# Shaping a nanobody against a four-helix bundle copper-binding protein

An arginine, its long hydrocarbon stem tipped with a positive charge, sits among the glutamates, asparagines and threonines on the helical surface of our target, a four-helix bundle copper-binding protein from Bacillales.

Target sequence: MGVLSGSPSNMDQCIEECLKCARACEECHTACLQEPDVQARITCIKHLNDCAEICFQSAALMARNSQSAKDFCNLCANMCEGCATECDKFQDEYCKECANICRTCANTCRQMAS

Starting nanobody (VHH) sequence: EVQLVESGGGVVQPGGSLRLSCAASGFTFSYYDMSWVRQAPGKGPEWVSSISDDGGFTLYADSVKGRFTISRDNSKNTLYLQMNSLRPEDTALYYCARDVFYTGDGSIRNSRYHSSQGTLVTVSS

The predicted pose of the binder on its target:
Amino acid sequence: MGVLSGSPSNMDQCIEECLKCARACEECHTACLQEPDVQARITCIKHLNDCAEICFQSAALMARNSQSAKDFCNLCANMCEGCATECDKFQDEYCKECANICRTCANTCRQMAS
Amino acid sequence: EVQLVESGGGVVQPGGSLRLSCAASGFTFSYYDMSWVRQAPGKGPEWVSSISDDGGFTLYADSVKGRFTISRDNSKNTLYLQMNSLRPEDTALYYCARDVFYTGDGSIRNSRYHSSQGTLVTVSS
């Protein structure tokens, strides 16, 4: 919840989802690196890294009411969708949870940017 | 195997109400966001509403905001859609779905998502 939380909106909701998604992607990235099958996870790990970065930036732009926020959210949604697809390849509960968070974030971003 | 079974559809007059249910099995329901999707005759699938895994966060298509309410009961593995003030344009096959992506205008983006047979809602005078 932000310091200007007296007027909840689609943008407020999108900010919260992006921050939640960025955290989930960083945690999932870190867990994947410790797995014995890490070589099979390289593509997923790359998506998690990119997704976390774009989600942090998108949240910052929205919080500042940047005119670029909608364009970033559209890119963020595409990257989160790709990340969810990669995480779905693995059976770990943390991968499934991360994929779900990425789906919610992608859908929320597309609603906000529309 | 993921299974989703809808019920509660039917024929109603404009202004009427229906409550749809979706019974989920074959996966841990409480781990997944869920959505309602509808498909009118001759049209592609349209996203209607989504609810987070714990029920704390909901989204609605503009066409149904204020009229439809999504909810879930994780203890019963069941998703619900309360539809009020129904209109002829709400006539469609309604189904619940897992793992859905949708655009800002409500079109379904990803051709792969878990869905079911659906339940038919007809709104006619």

All structures and binding effects here come from computation, not measurement. Residues are numbered sequentially along each chain, without an antibody scheme. Each mutant is built on and compared with the best design so far, the incumbent.

## F57Q and R112Y

With F57Q and R112Y, the binder's predicted hold is far looser. Binder F57 originally rests against target Q13 and E17, while binder R112 has no steady partner. The mutant cannot be placed reliably. Losing the aromatic ring is a plausible cause, but the two mutations are not separated.

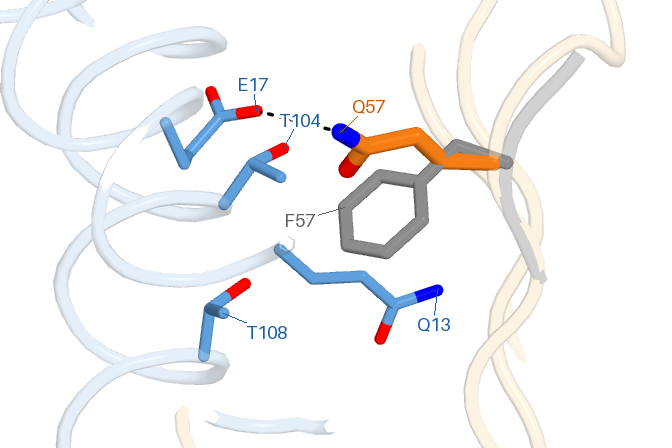
F57Q near target Q13 and E17, with the old side chain gray, the new one orange and target residues blue. Dashes in these pictures mark polar contacts in a single prediction; the text goes by what most predictions agree on, which may be fewer bonds.

## Y31R

With Y31R, predicted binding is essentially unaffected. The tyrosine lies against target E93, and arginine forms a salt bridge with the same residue, apparently an even trade. The starting design remains the incumbent.

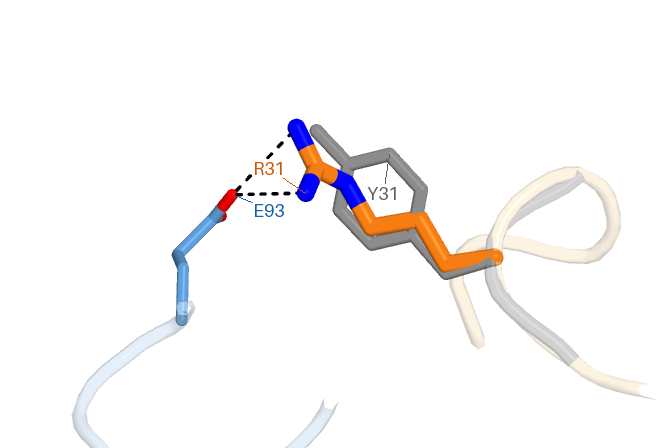
Y31R beside target E93.

## R109N

The computed effect of R109N on binding is strongly negative. Binder R109 forms a salt bridge with target E81 and lies along target R110 despite their like charges. Asparagine is shorter and neutral, so it probably sacrifices both interactions, and the mutant has no convincing binding position.

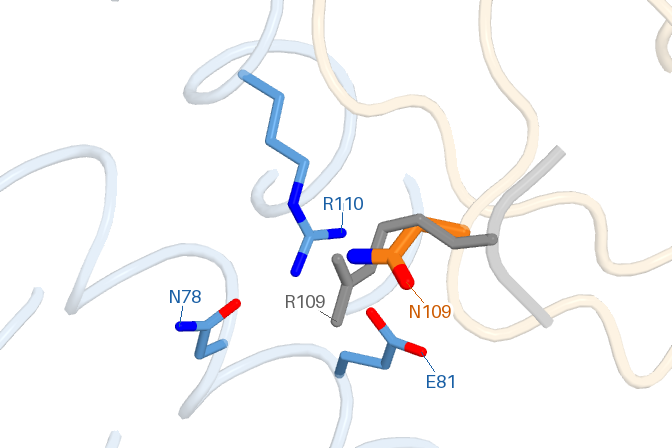
R109N laid onto the earlier design's pose, near target N78, E81 and R110.

## G104Q

The predicted affinity of G104Q comes out behind the incumbent's. Binder G104 only grazes target R110, Q111 and S114, and the mutant's placement is uncertain. Glycine may suit a tight space or a particular backbone turn, but the contacts do not settle this.

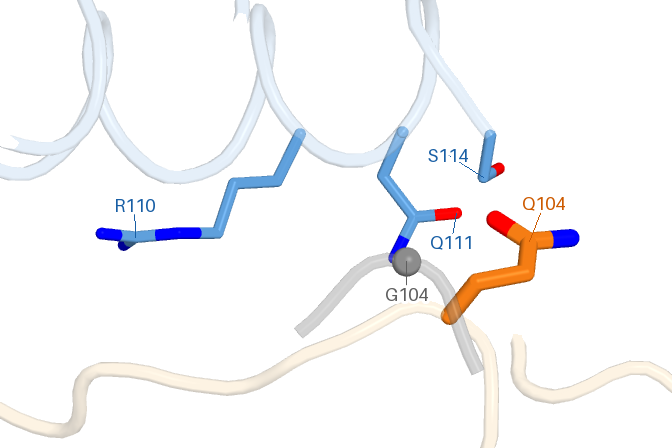
G104Q near target R110, Q111 and S114.

## D33E and F101M

Together, D33E and F101M make the modelled hold far tighter. Binder D33 hydrogen-bonds to target N100 and T104, whereas the longer glutamate reaches T104 and N107. At binder position 101, flexible methionine keeps phenylalanine's packing against target E81 and R103 but leaves A106.

Elsewhere, binder L59 gains contact with target Q111 as binder W47 and T103 lose it, and binder Y31 leaves target E93. Neither mutation can take sole credit for the gain. Both pass into the new incumbent.

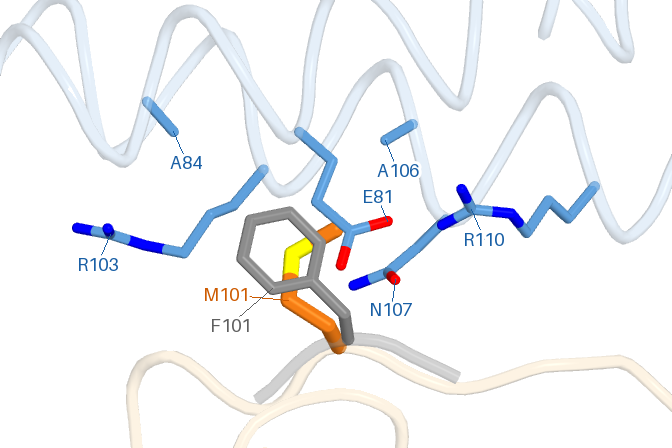
F101M among target E81, R103 and A106.

## D99W and M101N

With D99W and M101N, predicted binding suffers severely. Binder D99 forms a salt bridge with target R103, while binder M101 presses against that arginine and target E81. Bulky tryptophan removes the charge and asparagine shortens the packing surface. Either could explain why no dependable complex emerges.

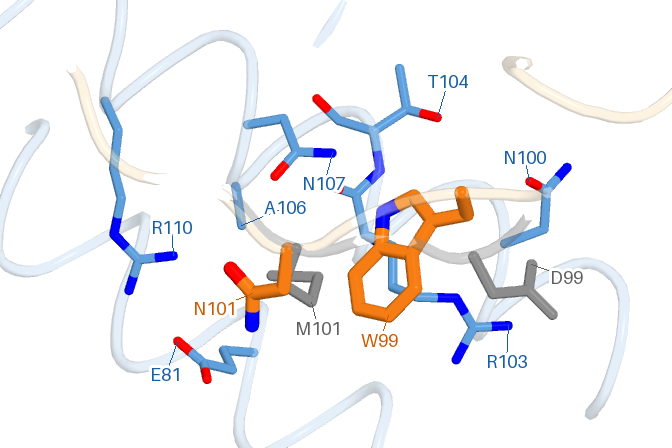
D99W and M101N laid onto the earlier design's pose, near target E81 and R103.

## Y32L and R109G

The expected effect of Y32L with R109G is strongly negative, leaving the binder's position unresolved. In the incumbent, binder Y32 touches target N100, and binder R109 engages target E81 and R110. Given the R109N result, losing arginine may be explanation enough, although leucine's share is unknown.

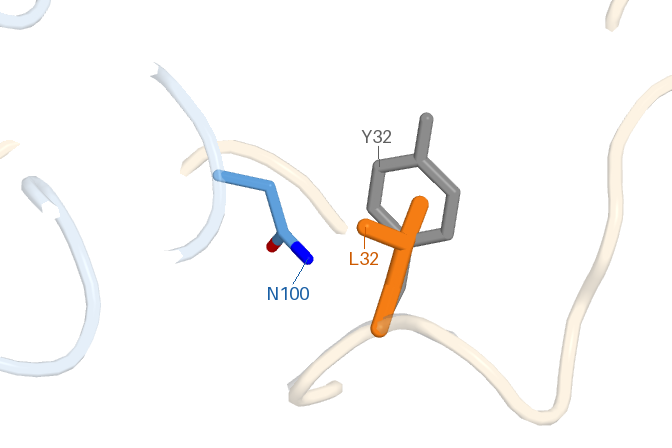
Y32L laid onto the earlier design's pose, beside target N100.

## Y31F

In computed affinity, Y31F falls behind the incumbent. Binder residue 31 loses its hydroxyl group but keeps a backbone hydrogen bond with target N100. The contacts therefore do not explain the decline, though a polar tip may better suit these polar surroundings.

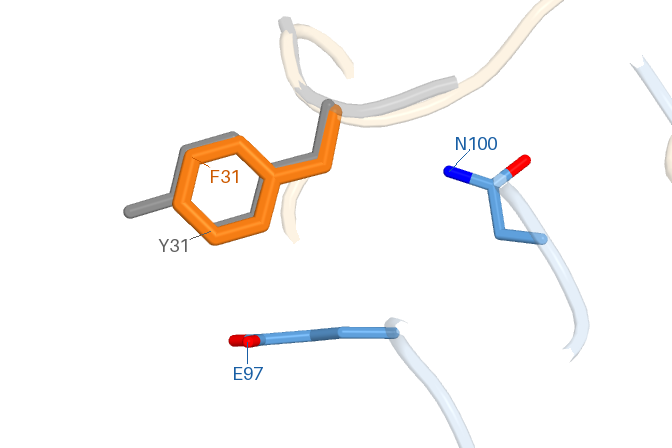
Y31F near target E97 and N100.

## M101T

M101T loosens the predicted hold. Threonine still lies against target E81 and R103 and adds a hydrogen bond to E81, while binder W47, T103 and G104 gain contacts with target Q111. Added contacts need not make a better interface: the short, branched side chain may fill this space less well than methionine, which stays.

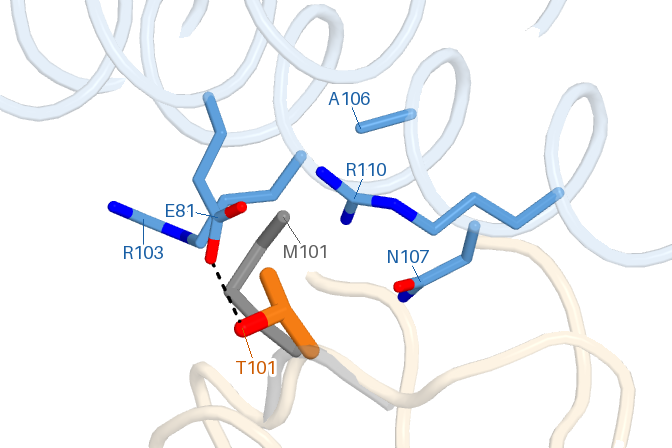
M101T near target E81 and R103.

## F57Q and D99Y

With F57Q and D99Y, modelled binding suffers greatly, and no trustworthy arrangement is found. The binder gives up both the ring that meets target Q13 and the charge that pairs with target R103. Either loss, or both, could be responsible.

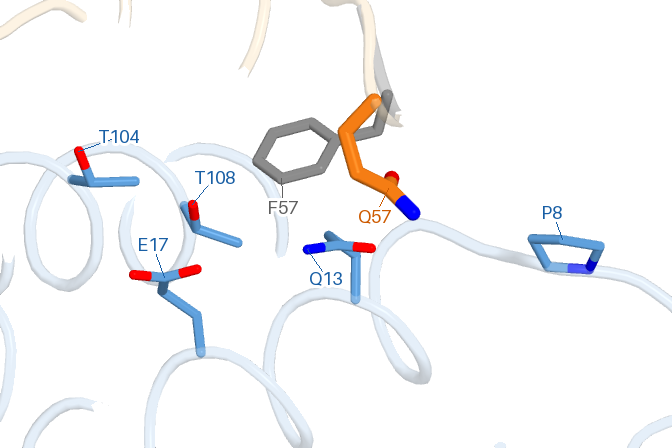
F57Q laid onto the earlier design's pose, near target Q13 and E17.

## Y31R on the D33E/F101M background

The predicted effect of Y31R on binding is now positive. Binder residue 31 keeps its backbone hydrogen bond with target N100 and adds a salt bridge to target E97. In the starting background, arginine merely exchanges one contact with target E93 for another, which may explain why the same mutation helps only here. Y31R joins the incumbent.

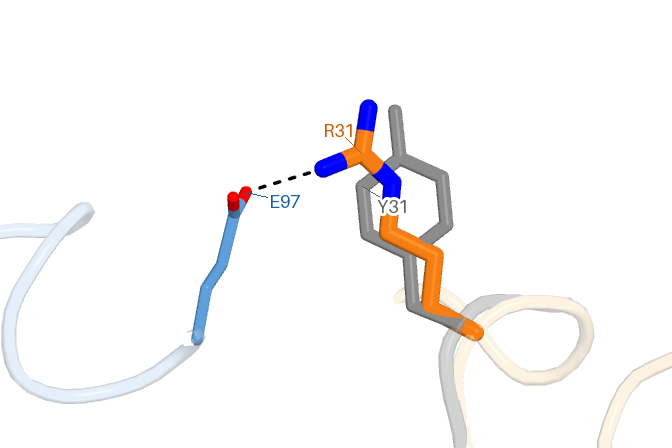
Y31R beside target E97.

## L59N and D99L

The expected affinity of the mutant carrying L59N and D99L comes out far behind. In the incumbent, binder L59 leans on target Q111 and binder D99 pairs with target R103. The mutant cannot be positioned with confidence. Leucine cannot form that salt bridge, but the loss of nonpolar packing at position 59 may also matter.

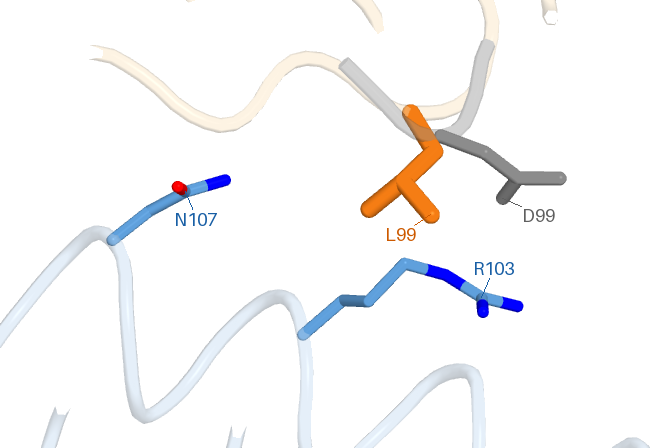
D99L laid onto the earlier design's pose, near target R103 and N107.

## L59Y

L59Y leaves the computed hold looser. Tyrosine trades leucine's packing against target Q111 for a hydrogen bond to target T108. Other contacts shift too: binder R31 and Y32 settle against target E97, while binder E33 loses target N107 and binder F57 loses target N10. The larger ring may nudge the binder into a less favorable fit.

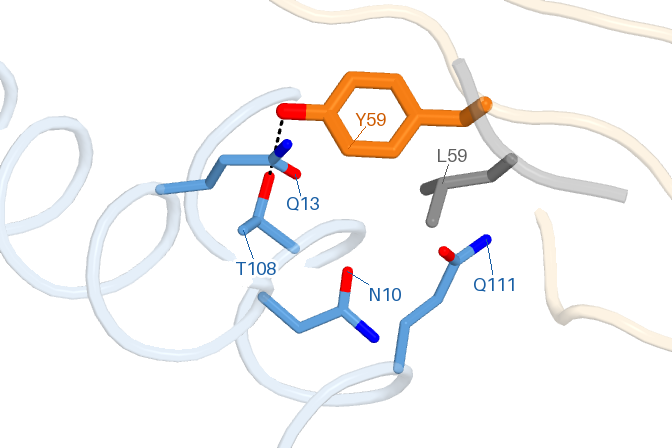
L59Y near target T108 and Q111.

## R109S

With R109S, predicted binding suffers. Serine hydrogen-bonds to target E81 but loses the salt bridge and the packing against target R110. That remaining bond may explain why the penalty is milder than with asparagine, although the backgrounds differ. Arginine stays.

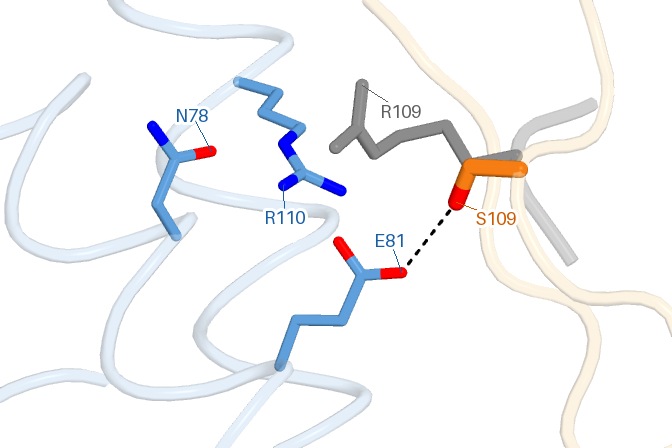
R109S near target N78, E81 and R110.

## V100N

The modelled effect of V100N on binding is strongly negative, with no reliable placement. Binder V100 hydrogen-bonds to target N107 through the backbone, which asparagine could also do, so the contacts offer no direct explanation. Branched, nonpolar valine may help maintain the loop's shape.

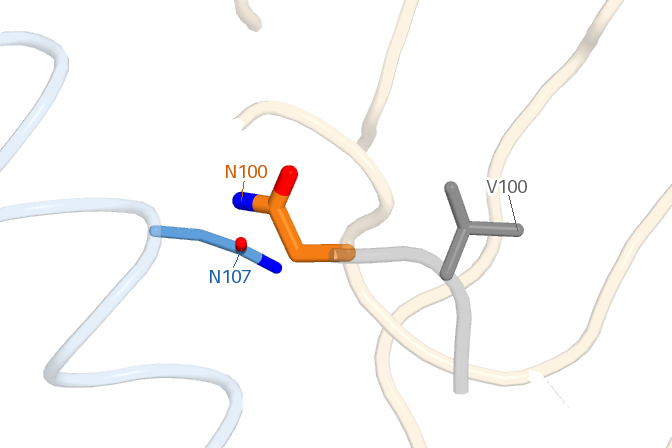
V100N laid onto the earlier design's pose, beside target N107.

## M101H

In predicted affinity, M101H trails the incumbent by a wide margin. Methionine lies against target E81 and R103, whereas the histidine mutant's contacts cannot be assigned. A rigid, polar ring probably adapts less well to those side chains than a flexible, nonpolar chain does.

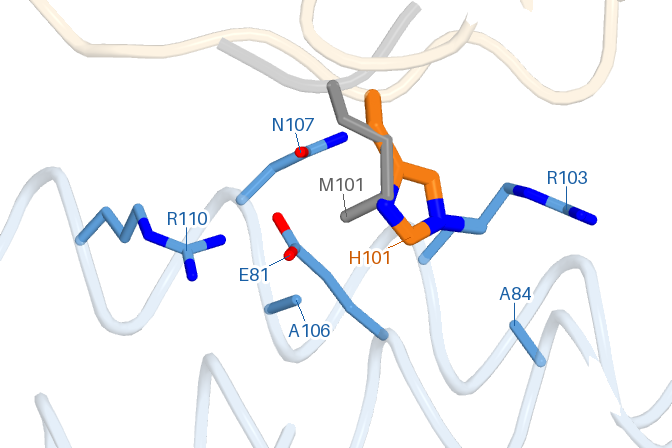
M101H among target E81, R103 and A106.

## E33S

E33S tightens the predicted hold and is kept. Glutamate hydrogen-bonds to target T104 and N107. Serine instead bonds to target N100 and T104, adds a backbone bond with N100 and nestles against T104, much as the original aspartate does.

Binder R31 and Y32 also gain packing against target E97, and Y32 against target K96. In exchange, binder R31 loses its backbone bond with target N100, and binder F57 and L59 leave target N10 and Q111, respectively. A small, neutral side chain may let this region sit closer to the helix.

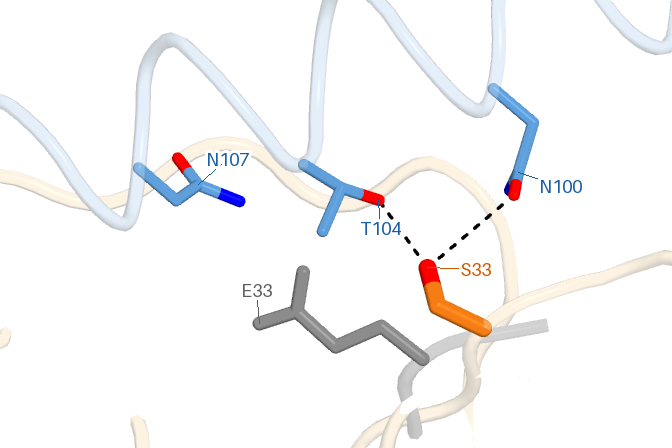
E33S near target N100, T104 and N107.

## The resulting design

The best design carries Y31R, D33S and F101M relative to the start, and it is predicted to bind far better, with a confidently modelled interface.

Final sequence: EVQLVESGGGVVQPGGSLRLSCAASGFTFSRYSMSWVRQAPGKGPEWVSSISDDGGFTLYADSVKGRFTISRDNSKNTLYLQMNSLRPEDTALYYCARDVMYTGDGSIRNSRYHSSQGTLVTVSS

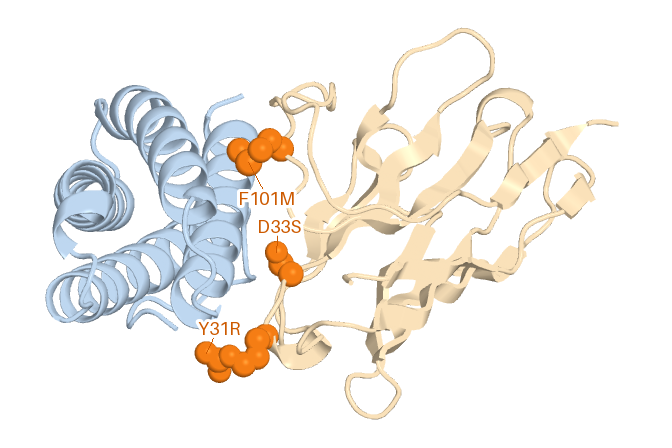
The whole final complex, with the target pale blue, the binder pale orange and side chains that differ from the start as orange spheres.

## What this target wants from a binder

The predictions favor arginines at binder positions 31 and 109, paired with target E97 and E81, although the benefit at 31 depends on the background. At binder position 33, they prefer small serine to glutamate, with hydrogen bonds to target N100 and T104. At binder position 101, they favor flexible, nonpolar methionine against target E81 and R103.

Binder V100, Y102, T103 and G104 form backbone hydrogen bonds with target N107 and Q111, and the valine and glycine appear worth preserving. Binder F57, against target Q13 and E16, and binder D99 also seem best retained, though the evidence comes only from double mutants. In the final model, D99 hydrogen-bonds to target N100 rather than pairing with R103. Binder W47 meets target Q111 and binder D53 pairs with target K20, but neither is tested by mutation.

On the binder, the predictions disfavor shortening R109, placing threonine or histidine at 101, and introducing asparagine at 100, glutamine at 104, tyrosine at 59 or phenylalanine at 31.